# Mutating a minibinder against an iron-sulfur cluster assembly protein

The target was an iron-sulfur cluster assembly protein from Gammaproteobacteria, or possibly one domain of it. Its binding site combined strands rich in charged residues with neighboring loops and helices, where acidic side chains lay among leucines, threonines and histidines.

Target sequence: MATVTEELVMETLNGIKDPELDHSLVELGLIREIDIDDDRVHVEVQLTTPHCPFAALIERNIREALMALDGVNQVTINRPCLGDA

The starting design was a 93-residue minibinder: PPPNRRRPDGLSERDARRRDRLIYAAAQAVRLFPEDAKGYRDMVLEFVKEVDTMDEATAIMQEAVDNPDSPEIRRRAFERLKELHDRLMRARQ

A model of the two together, with the target as the first chain:
């Protein structure tokens, strides 16, 4: 049975770009935390703006890319905002 | 607390917040100054790699963002950012 690793998750996330700054989420340091528990992956991603208009798109791209990995059956995503809401 | 929680970039919480502020300032600048957006995008990629320059870069960007109707402040800030970027790149040689 395939075992997802942090390295594979980071490589996968490096293929997803922030639409405002046009660099990968990984290159910009926007991936705050990765927590892998067996076949479950939790990701915390920093949004680039307080009211990020791209939050749903970024979350969807993360979820789709990680759910495509062998050994991943559940993805949860938290997107903490800076405190300007 | 989750036992498998990790910070993928290795930064302290304090330094991660400094980077968050830099990223936020850059995103504001890109939205406000589309004619300079490529320059801001290129420079921020290098600033996020160096903790020691983050606060200075953020302060310069924020001055332009806080004065969007001043071409003089905007031009001066962009030139200061280019100087800081060049200094950073030389230090890495």
């Amino acid at each position: 049975m395939a075992t997802v690793t942090e390295e594979l998750v980071m490589e996968t996330l490096n293929g997803i770009k922030d639409p405002e700054l046009d660099h990968s989420l990984v290159e910009l340091g926007l991936i705050r935390e990765i927590d892998i528990d067996d076949d479950r992956v939790h990701v915390e991603v920093q949004l680039t703006t307080p009211h990020c208009p791209f939050a749903a798109l970024i979350e969807r791209n993360i979820r789709e890319a990680l759910m495509a990995l062998d050994g991943v059956n559940q993805v949860t995503i938290n997107r903490p905002c800076l405190g300007d809401a | 607390p989750p036992p498998n929680r990790r910070r993928p970039d290795g930064l302290s919480e304090r330094d991660a917040r400094r980077r968050d502020r830099l990223i936020y300032a850059a995103a504001q600048a890109v939205r406000l100054f589309p004619e300079d957006a490529k320059g801001y995008r290129d420079m921020v990629l290098e600033f996020v790699k160096e903790v020691d320059t983050m606060d200075e870069a953020t302060a310069i960007m924020q001055e332009a963002v806080d004065n969007p109707d001043s071409p003089e402040i905007r031009r001066r800030a962009f030139e200061r950012l280019k100087e800081l970027h060049d200094r950073l790149m030389r230090a890495r040689q």

An arginine-rich strand near the binder's N-terminus lay beside target residues Ile31 to Glu33. The binder's first helix crossed target Leu21, Leu30 and Thr48, while its second helix reached target His23 and Glu27. All structures and binding effects described here were predicted by computation, and none is an experimental finding. Each variant was built on, and compared with, the best design up to that point, called the working design.

## Prolines 1 and 2 to serine, alanine 27 to histidine

The binder's two prolines made little or no contact, while Ala27, in the first helix, rested against target Thr48. The variant was a better predicted binder and became the working design.

His27 hydrogen-bonded to target Asp18, Glu20 and His51 and packed against Leu21 and Pro50. A histidine ring can both donate and accept hydrogen bonds, which suits such a polar cluster. Since neither serine engaged the target, His27 was the likeliest contributor.

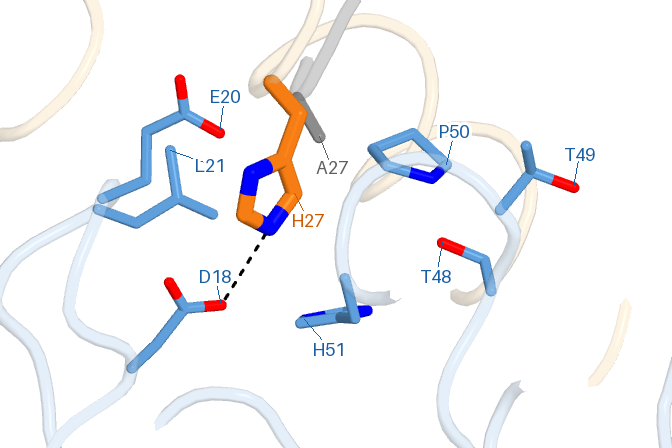
Alanine 27 to histidine, with the old side chain gray, the new one orange, and target residues including Asp18, Glu20 and His51 blue. The close-ups each come from a single predicted structure, whose polar contacts are dashed; the text counts only contacts that most of the models share.

## Asparagine 4 to leucine, leucine 45 to phenylalanine

Asn4, in the binder's strand, only grazed the target; Leu45, in the second helix, packed against target His23 and Glu27. Together these mutations were expected to hurt and were dropped. Leu4 found no lasting partner, and Phe45 kept the same neighbors, so the contacts did not explain the decline.

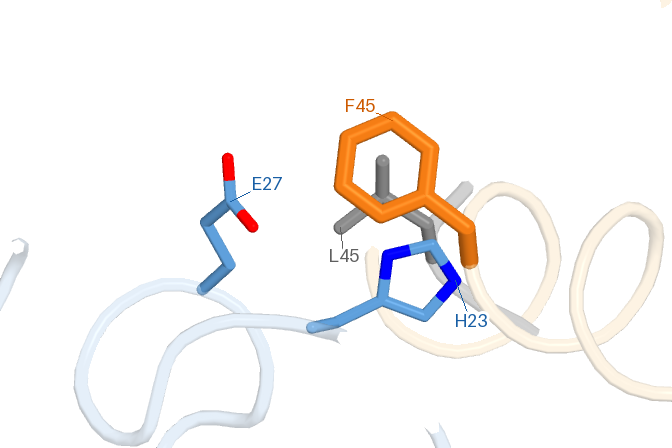
Leucine 45 to phenylalanine, beside target His23 and Glu27.

## Serine 2 to alanine, arginine 5 to threonine, aspartate 20 to glutamine

Binder Ser2 was free, and Arg5 formed salt bridges with target Glu33 and Asp35. Asp20, in the first helix, paired with target Arg32. Predicted binding was essentially unchanged, and the working design stood.

Those salt bridges disappeared, but Gln20 hydrogen-bonded to target Gln46 and touched Thr48. Gains may have offset losses, or the bridges may have been worth little, as is common when water competes for charged groups.

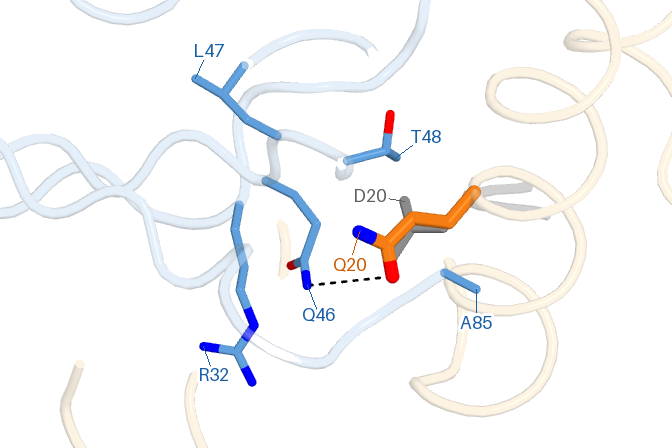
Aspartate 20 to glutamine, near target Arg32, Gln46 and Thr48.

## Serine 2 to glutamate, arginine 41 to valine, leucine 45 to tyrosine

Arg41, in the binder's second helix, hydrogen-bonded to the backbone of target Glu20. Binder Leu45 lay against target His23 and Glu27, and Ser2 had no partner. This was a far poorer predicted binder and was discarded.

Tyr45 added a hydrogen bond to target Glu27, and Glu2 stayed free. Val41 packed against target Leu21 and His23 but could not replace arginine's bond to Glu20, a plausible source of the loss.

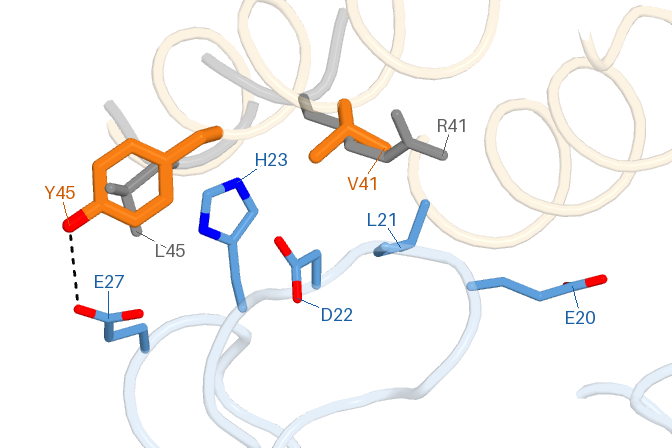
Arginine 41 to valine and leucine 45 to tyrosine, with target Glu20, His23 and Glu27.

## Proline 8 to glycine, arginine 31 to alanine, leucine 45 to lysine

Binder Pro8 touched target Met10, and Leu45 touched target His23 and Glu27. Arg31, in the first helix, formed a salt bridge with target Glu20 and a hydrogen bond to the Pro50 backbone. The combination was expected to hurt and was not kept.

Lys45 gained a salt bridge with target Glu27, but Gly8 made only faint contact and Ala31 had no lasting partner. Binder His27 also lost target His51, suggesting that Arg31 helped hold its neighbor in position.

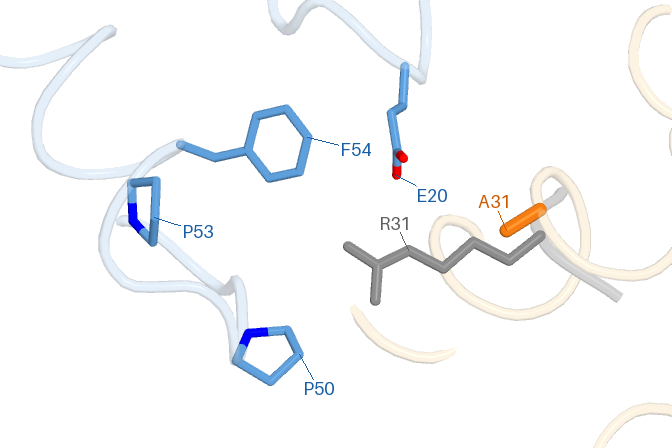
Arginine 31 to alanine, near target Glu20 and Pro50.

## Valine 30 to lysine, arginine 31 to histidine, leucine 45 to asparagine

Binder Val30 brushed target Glu20 and Leu21, Arg31 held target Glu20 and Pro50, and Leu45 covered target His23 and Glu27. The result, a much poorer predicted binder, was set aside.

Lys30 took over the salt bridge, His31 disengaged, and Asn45 hydrogen-bonded to target His23. Binder His27 and Arg41 each lost a hydrogen bond. Supplying the charge from an adjacent position apparently could not preserve the surrounding network.

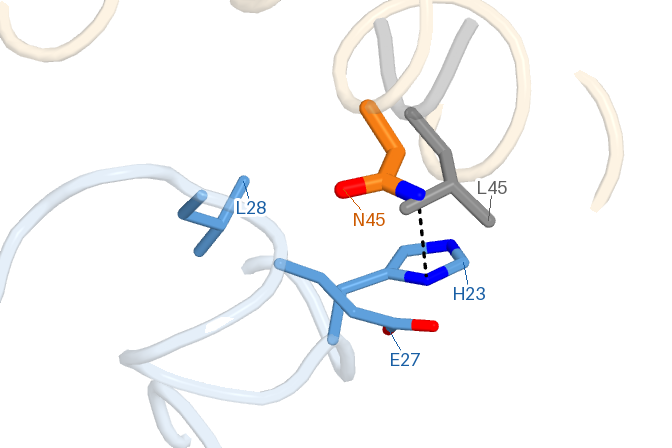
Leucine 45 to asparagine, with target His23, Glu27 and Leu28.

## Arginines 5 and 31 to glutamate

Both binder arginines faced acids: Arg5 paired with target Glu33 and Asp35, and Arg31 with target Glu20. Reversing their charges gave a poorer predicted binder, so the arginines stayed. Glu5 now sat near target Glu33, and Glu31 near target Glu20. Repulsion and lost salt bridges probably outweighed Glu31's new hydrogen bond to target His51.

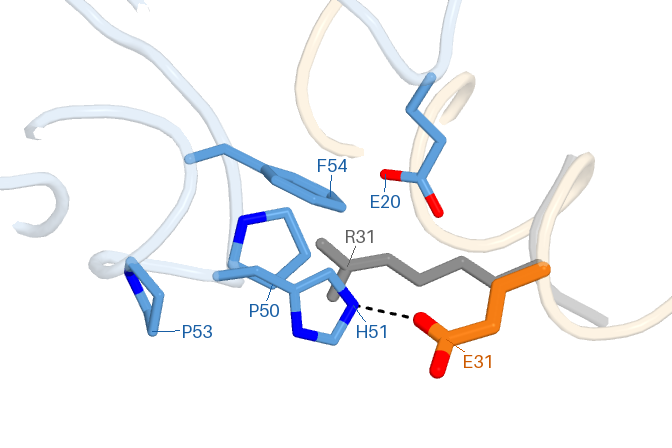
Arginine 31 to glutamate, near target Glu20, Pro50 and His51.

## Proline 8 and alanine 16 to phenylalanine, aspartate 20 to isoleucine

Pro8, in the binder's strand, touched target Met10. In the first helix, Ala16 scarcely reached target Arg32, with which binder Asp20 formed a salt bridge. These mutations were expected to help, and all three entered the working design.

Phe8 packed against target Met10 and Arg32, Phe16 against target Arg32 and Gln46, and Ile20 against target Gln46 and Thr48. Binder Arg6 also gained a backbone hydrogen bond with target Ile34. Arginine and glutamine offer flat groups and carbon chains for packing, and covering these may have more than repaid the lost bridge.

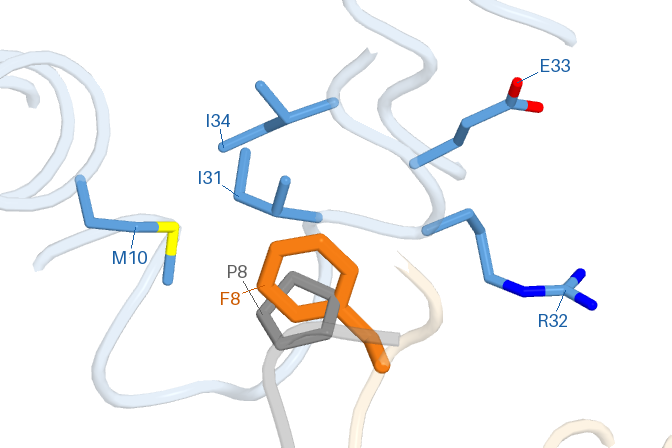
Proline 8 to phenylalanine, beside target Met10 and Ile31 through Ile34.

## Arginine 6 to alanine, valine 30 to isoleucine, arginine 41 to leucine

Binder Arg6 paired with target Glu6 and bonded to the Ile34 backbone. Binder Val30 made only glancing contact, while Arg41 hydrogen-bonded to target Glu20 and His23. The variant was a far poorer predicted binder and was dropped.

Ala6 lost contact, Ile30 remained marginal, and Leu41 packed without hydrogen bonds. As with valine earlier, nonpolar packing at position 41 seemed an inadequate substitute, although losing Arg6 could have mattered as much.

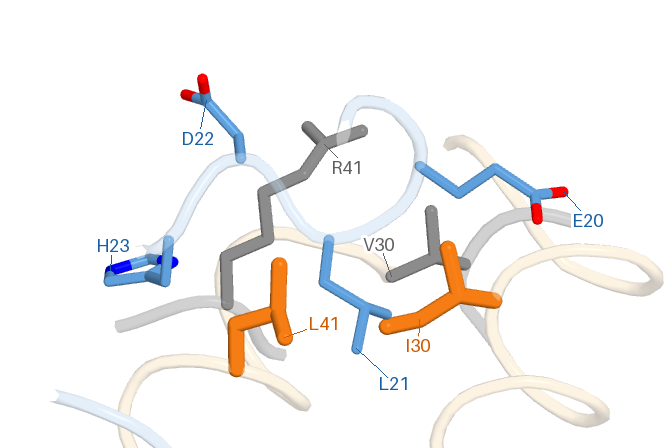
Arginine 41 to leucine and valine 30 to isoleucine, with target Glu20 through His23.

## Arginine 19 to lysine, histidine 27 to leucine

In the binder's first helix, Arg19 bonded to the backbone of target Gly29, and His27 to target Asp18, Glu20 and His51. This pair was expected to hurt and was not adopted. Lys19 preserved its bond, whereas Leu27 only packed against target Glu20 and Leu21, pointing to histidine's hydrogen bonds as the likely loss.

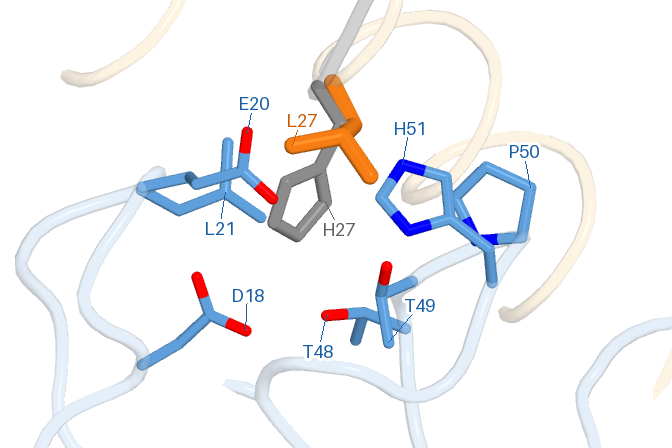
Histidine 27 to leucine, among target Asp18, Glu20, Leu21 and His51.

## Asparagine 4 to tyrosine, arginine 19 to serine

Binder Asn4 had no stable partner, and Arg19 held target Gly29. Replacing them produced a poorer predicted binder, leaving the working design unchanged. Tyr4 reached target Glu6, but the short Ser19 lost contact. The binder also shifted, and its Arg6 lost the backbone bond to target Ile34. Either mutation could have prompted that movement.

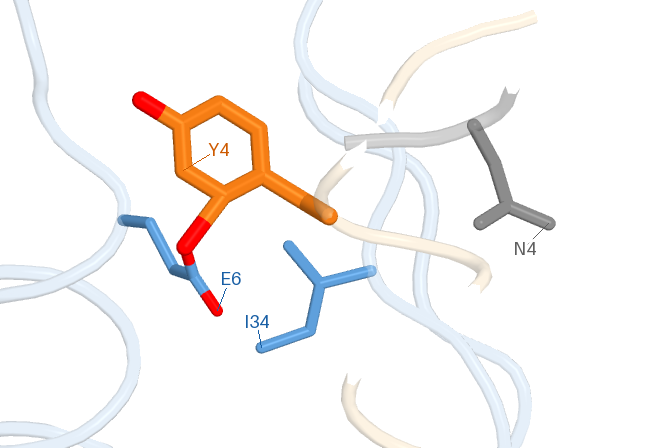
Asparagine 4 to tyrosine near target Glu6 and Ile34, with the old binder overlaid on the new pose.

## Phenylalanine 8 to proline, phenylalanine 16 to alanine, alanine 25 to valine

The binder's two phenylalanines covered target Met10, Arg32 and Gln46, while its Ala25 made no regular contact. The mutations were expected to hurt and were discarded. Pro8 retained only target Met10, Ala16 only target Arg32, and Val25 stayed out of contact. Because binder Ile20 remained, the result suggested that one or both rings had contributed to the earlier gain.

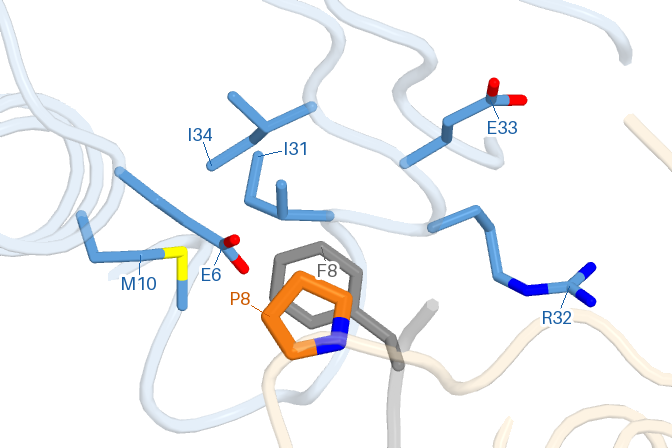
Phenylalanine 8 to proline, beside target Met10 and Arg32.

## Glutamate 13 to valine, leucine 45 to lysine

Glu13, in the binder's first helix, formed a salt bridge with target Arg32, and Leu45 rested on target His23 and Glu27. The variant was a poorer predicted binder and was not kept. Val13 lost contact, while Lys45 paired with target Glu27. The new bridge apparently did not make up for losing the old one, the leucine, or both.

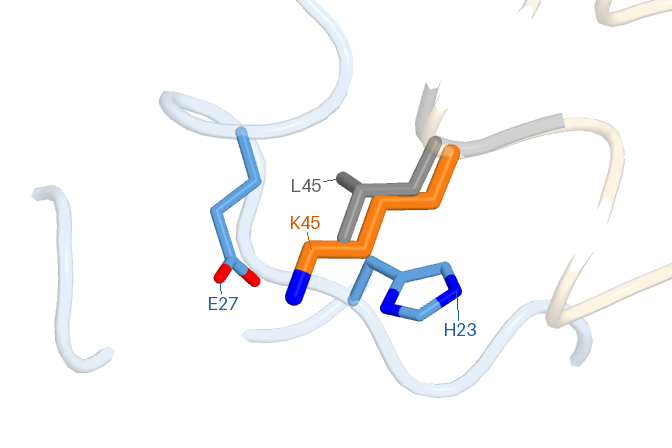
Leucine 45 to lysine, beside target His23 and Glu27.

## Glutamate 13 to arginine, phenylalanine 16 to isoleucine, histidine 27 to alanine

Binder Glu13 and Phe16 both engaged target Arg32, and His27 bonded to target Asp18, Glu20 and His51. This set was expected to hurt greatly and was rejected.

Arg13 and Ile16 both reached target Leu82, but Ala27 merely touched target Glu20, and binder Arg31 lost its bond to target Pro50. Dismantling the histidine network was a likely cause, perhaps compounded by the changes around target Arg32.

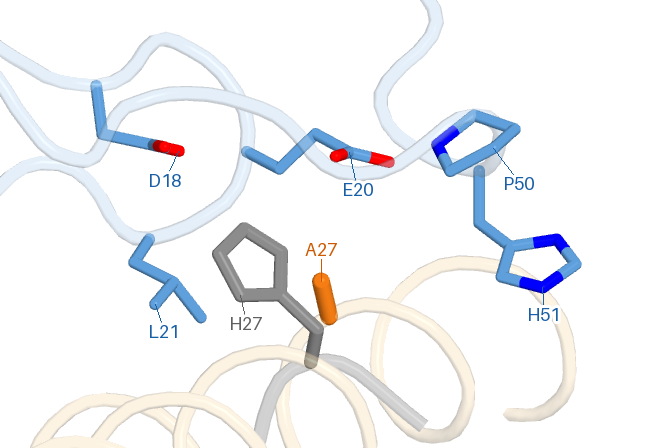
Histidine 27 to alanine, with target Asp18, Glu20 and His51.

## Arginine 5 to methionine, phenylalanine 16 to isoleucine, arginine 21 to leucine

Binder Arg5 and Arg21 only skimmed the target at this stage, whereas Phe16 packed against target Arg32 and Gln46. A far poorer predicted binder resulted, and the working design stood.

Met5 touched target Glu33, Ile16 kept only target Arg32, and Leu21 was free. Binder Arg19 and Arg41 each lost a hydrogen bond. The local changes hardly explained so large a decline, so these indirect losses may have contributed.

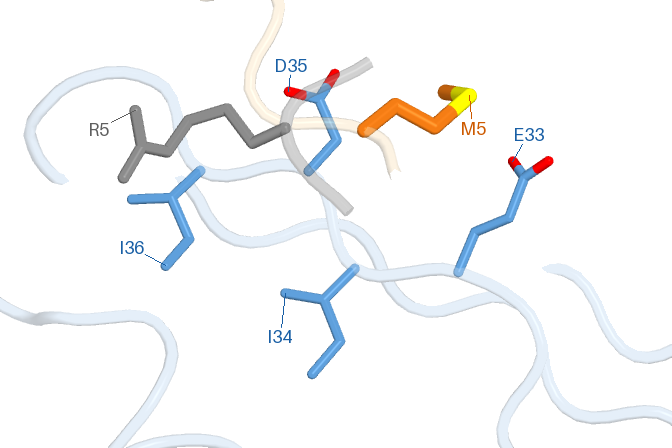
Arginine 5 to methionine, along target Glu33 through Ile36.

## Proline 3 to arginine, methionine 61 to phenylalanine

Neither Pro3, in the binder's strand, nor Met61, in its third helix, had a lasting target contact. The variant was a better predicted binder, and both mutations were carried forward.

Arg3 formed a salt bridge with target Asp35 and packed against Asp37. Binder Ser2 and Asn4 gained backbone hydrogen bonds with target Asp38 and Ile36, respectively. Replacing a rigid proline with a positive residue probably favored pairing along this acidic stretch. Phe61 remained out of contact, though an indirect effect was possible.

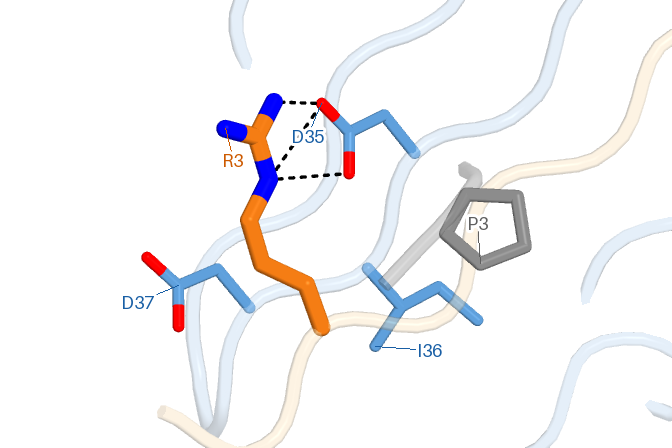
Proline 3 to arginine near target Asp35, Ile36 and Asp37, with the old binder overlaid on the new pose.

## Alanine 26 to methionine, aspartate 42 to glutamine

Binder Ala26 and Asp42 lightly touched target Leu21 and His23, respectively. Changing them was expected to hurt, so neither mutation was kept. Met26 packed no more firmly despite its length, and Gln42 had no consistent partner. These small contact changes left the result unexplained.

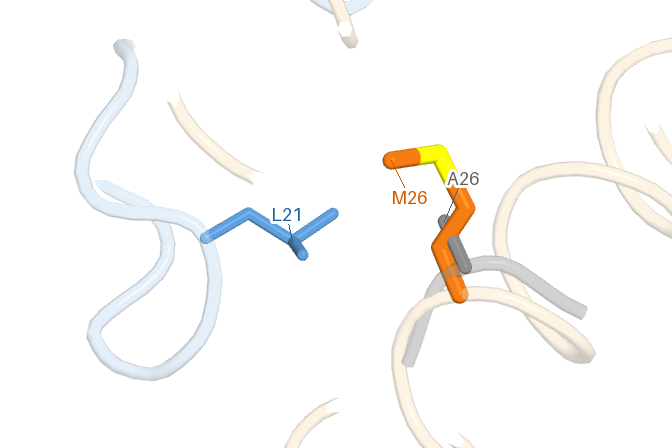
Alanine 26 to methionine, beside target Leu21.

## Arginine 7 to glutamine, histidine 27 to arginine

Binder Arg7 sat near the like-charged target Arg32, while His27 bonded to target Asp18, Glu20 and His51. The variant was a poorer predicted binder and was dropped.

Gln7 removed the like-charge pairing, and Arg27 formed salt bridges with both acids and a hydrogen bond to target Thr48. It lost target Leu21, Pro50 and His51, however, suggesting that histidine's compact fit mattered more than added charge.

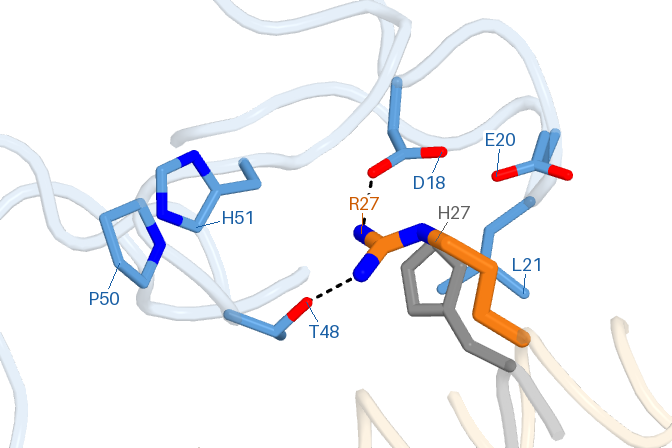
Histidine 27 to arginine, among target Asp18, Glu20, Thr48 and His51.

## The final design and what the target favored

The best design overall was a far better predicted binder than the start. It carried the new residues Ser1, Ser2, Arg3, Phe8, Phe16, Ile20, His27 and Phe61, and its interface was modelled with confidence.

Final sequence: SSRNRRRFDGLSERDFRRRIRLIYAAHQAVRLFPEDAKGYRDMVLEFVKEVDTMDEATAIFQEAVDNPDSPEIRRRAFERLKELHDRLMRARQ

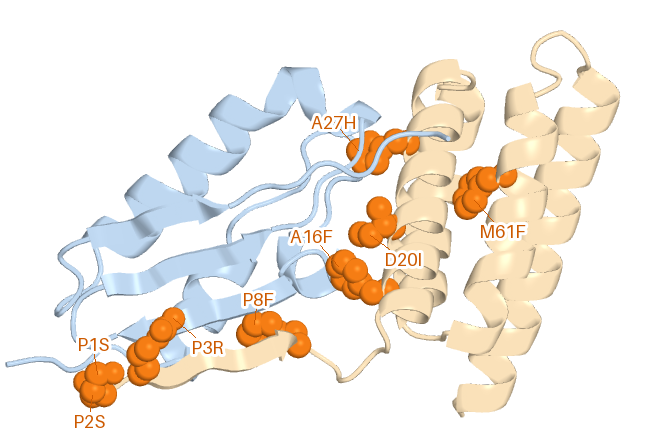
The final complex, with the target pale blue, the binder pale orange, and side chains that differ from the start as orange spheres.

Because mutations always came in groups, preferences at single positions remained inferences. Around target Asp18, Glu20 and His51, the predictions favored a hydrogen-bond network built from histidine at binder position 27 and arginines at 31 and 41. Over target Met10, Arg32, Gln46 and Thr48, they favored aromatic rings at binder positions 8 and 16, with nonpolar isoleucine at 20. Along target Ile34 to Asp38, they favored a backbone-paired strand carrying arginines at binder positions 3 and 6 to meet nearby acids.

The predictions also favored keeping binder Glu13, Arg19 and Leu45, since every variant that replaced one fared worse. They argued against placing acids opposite target Glu20 and Glu33, replacing the hydrogen-bonding side chains at binder positions 27, 31 and 41 with nonpolar ones, and trading a well-fitted residue for an extra salt bridge.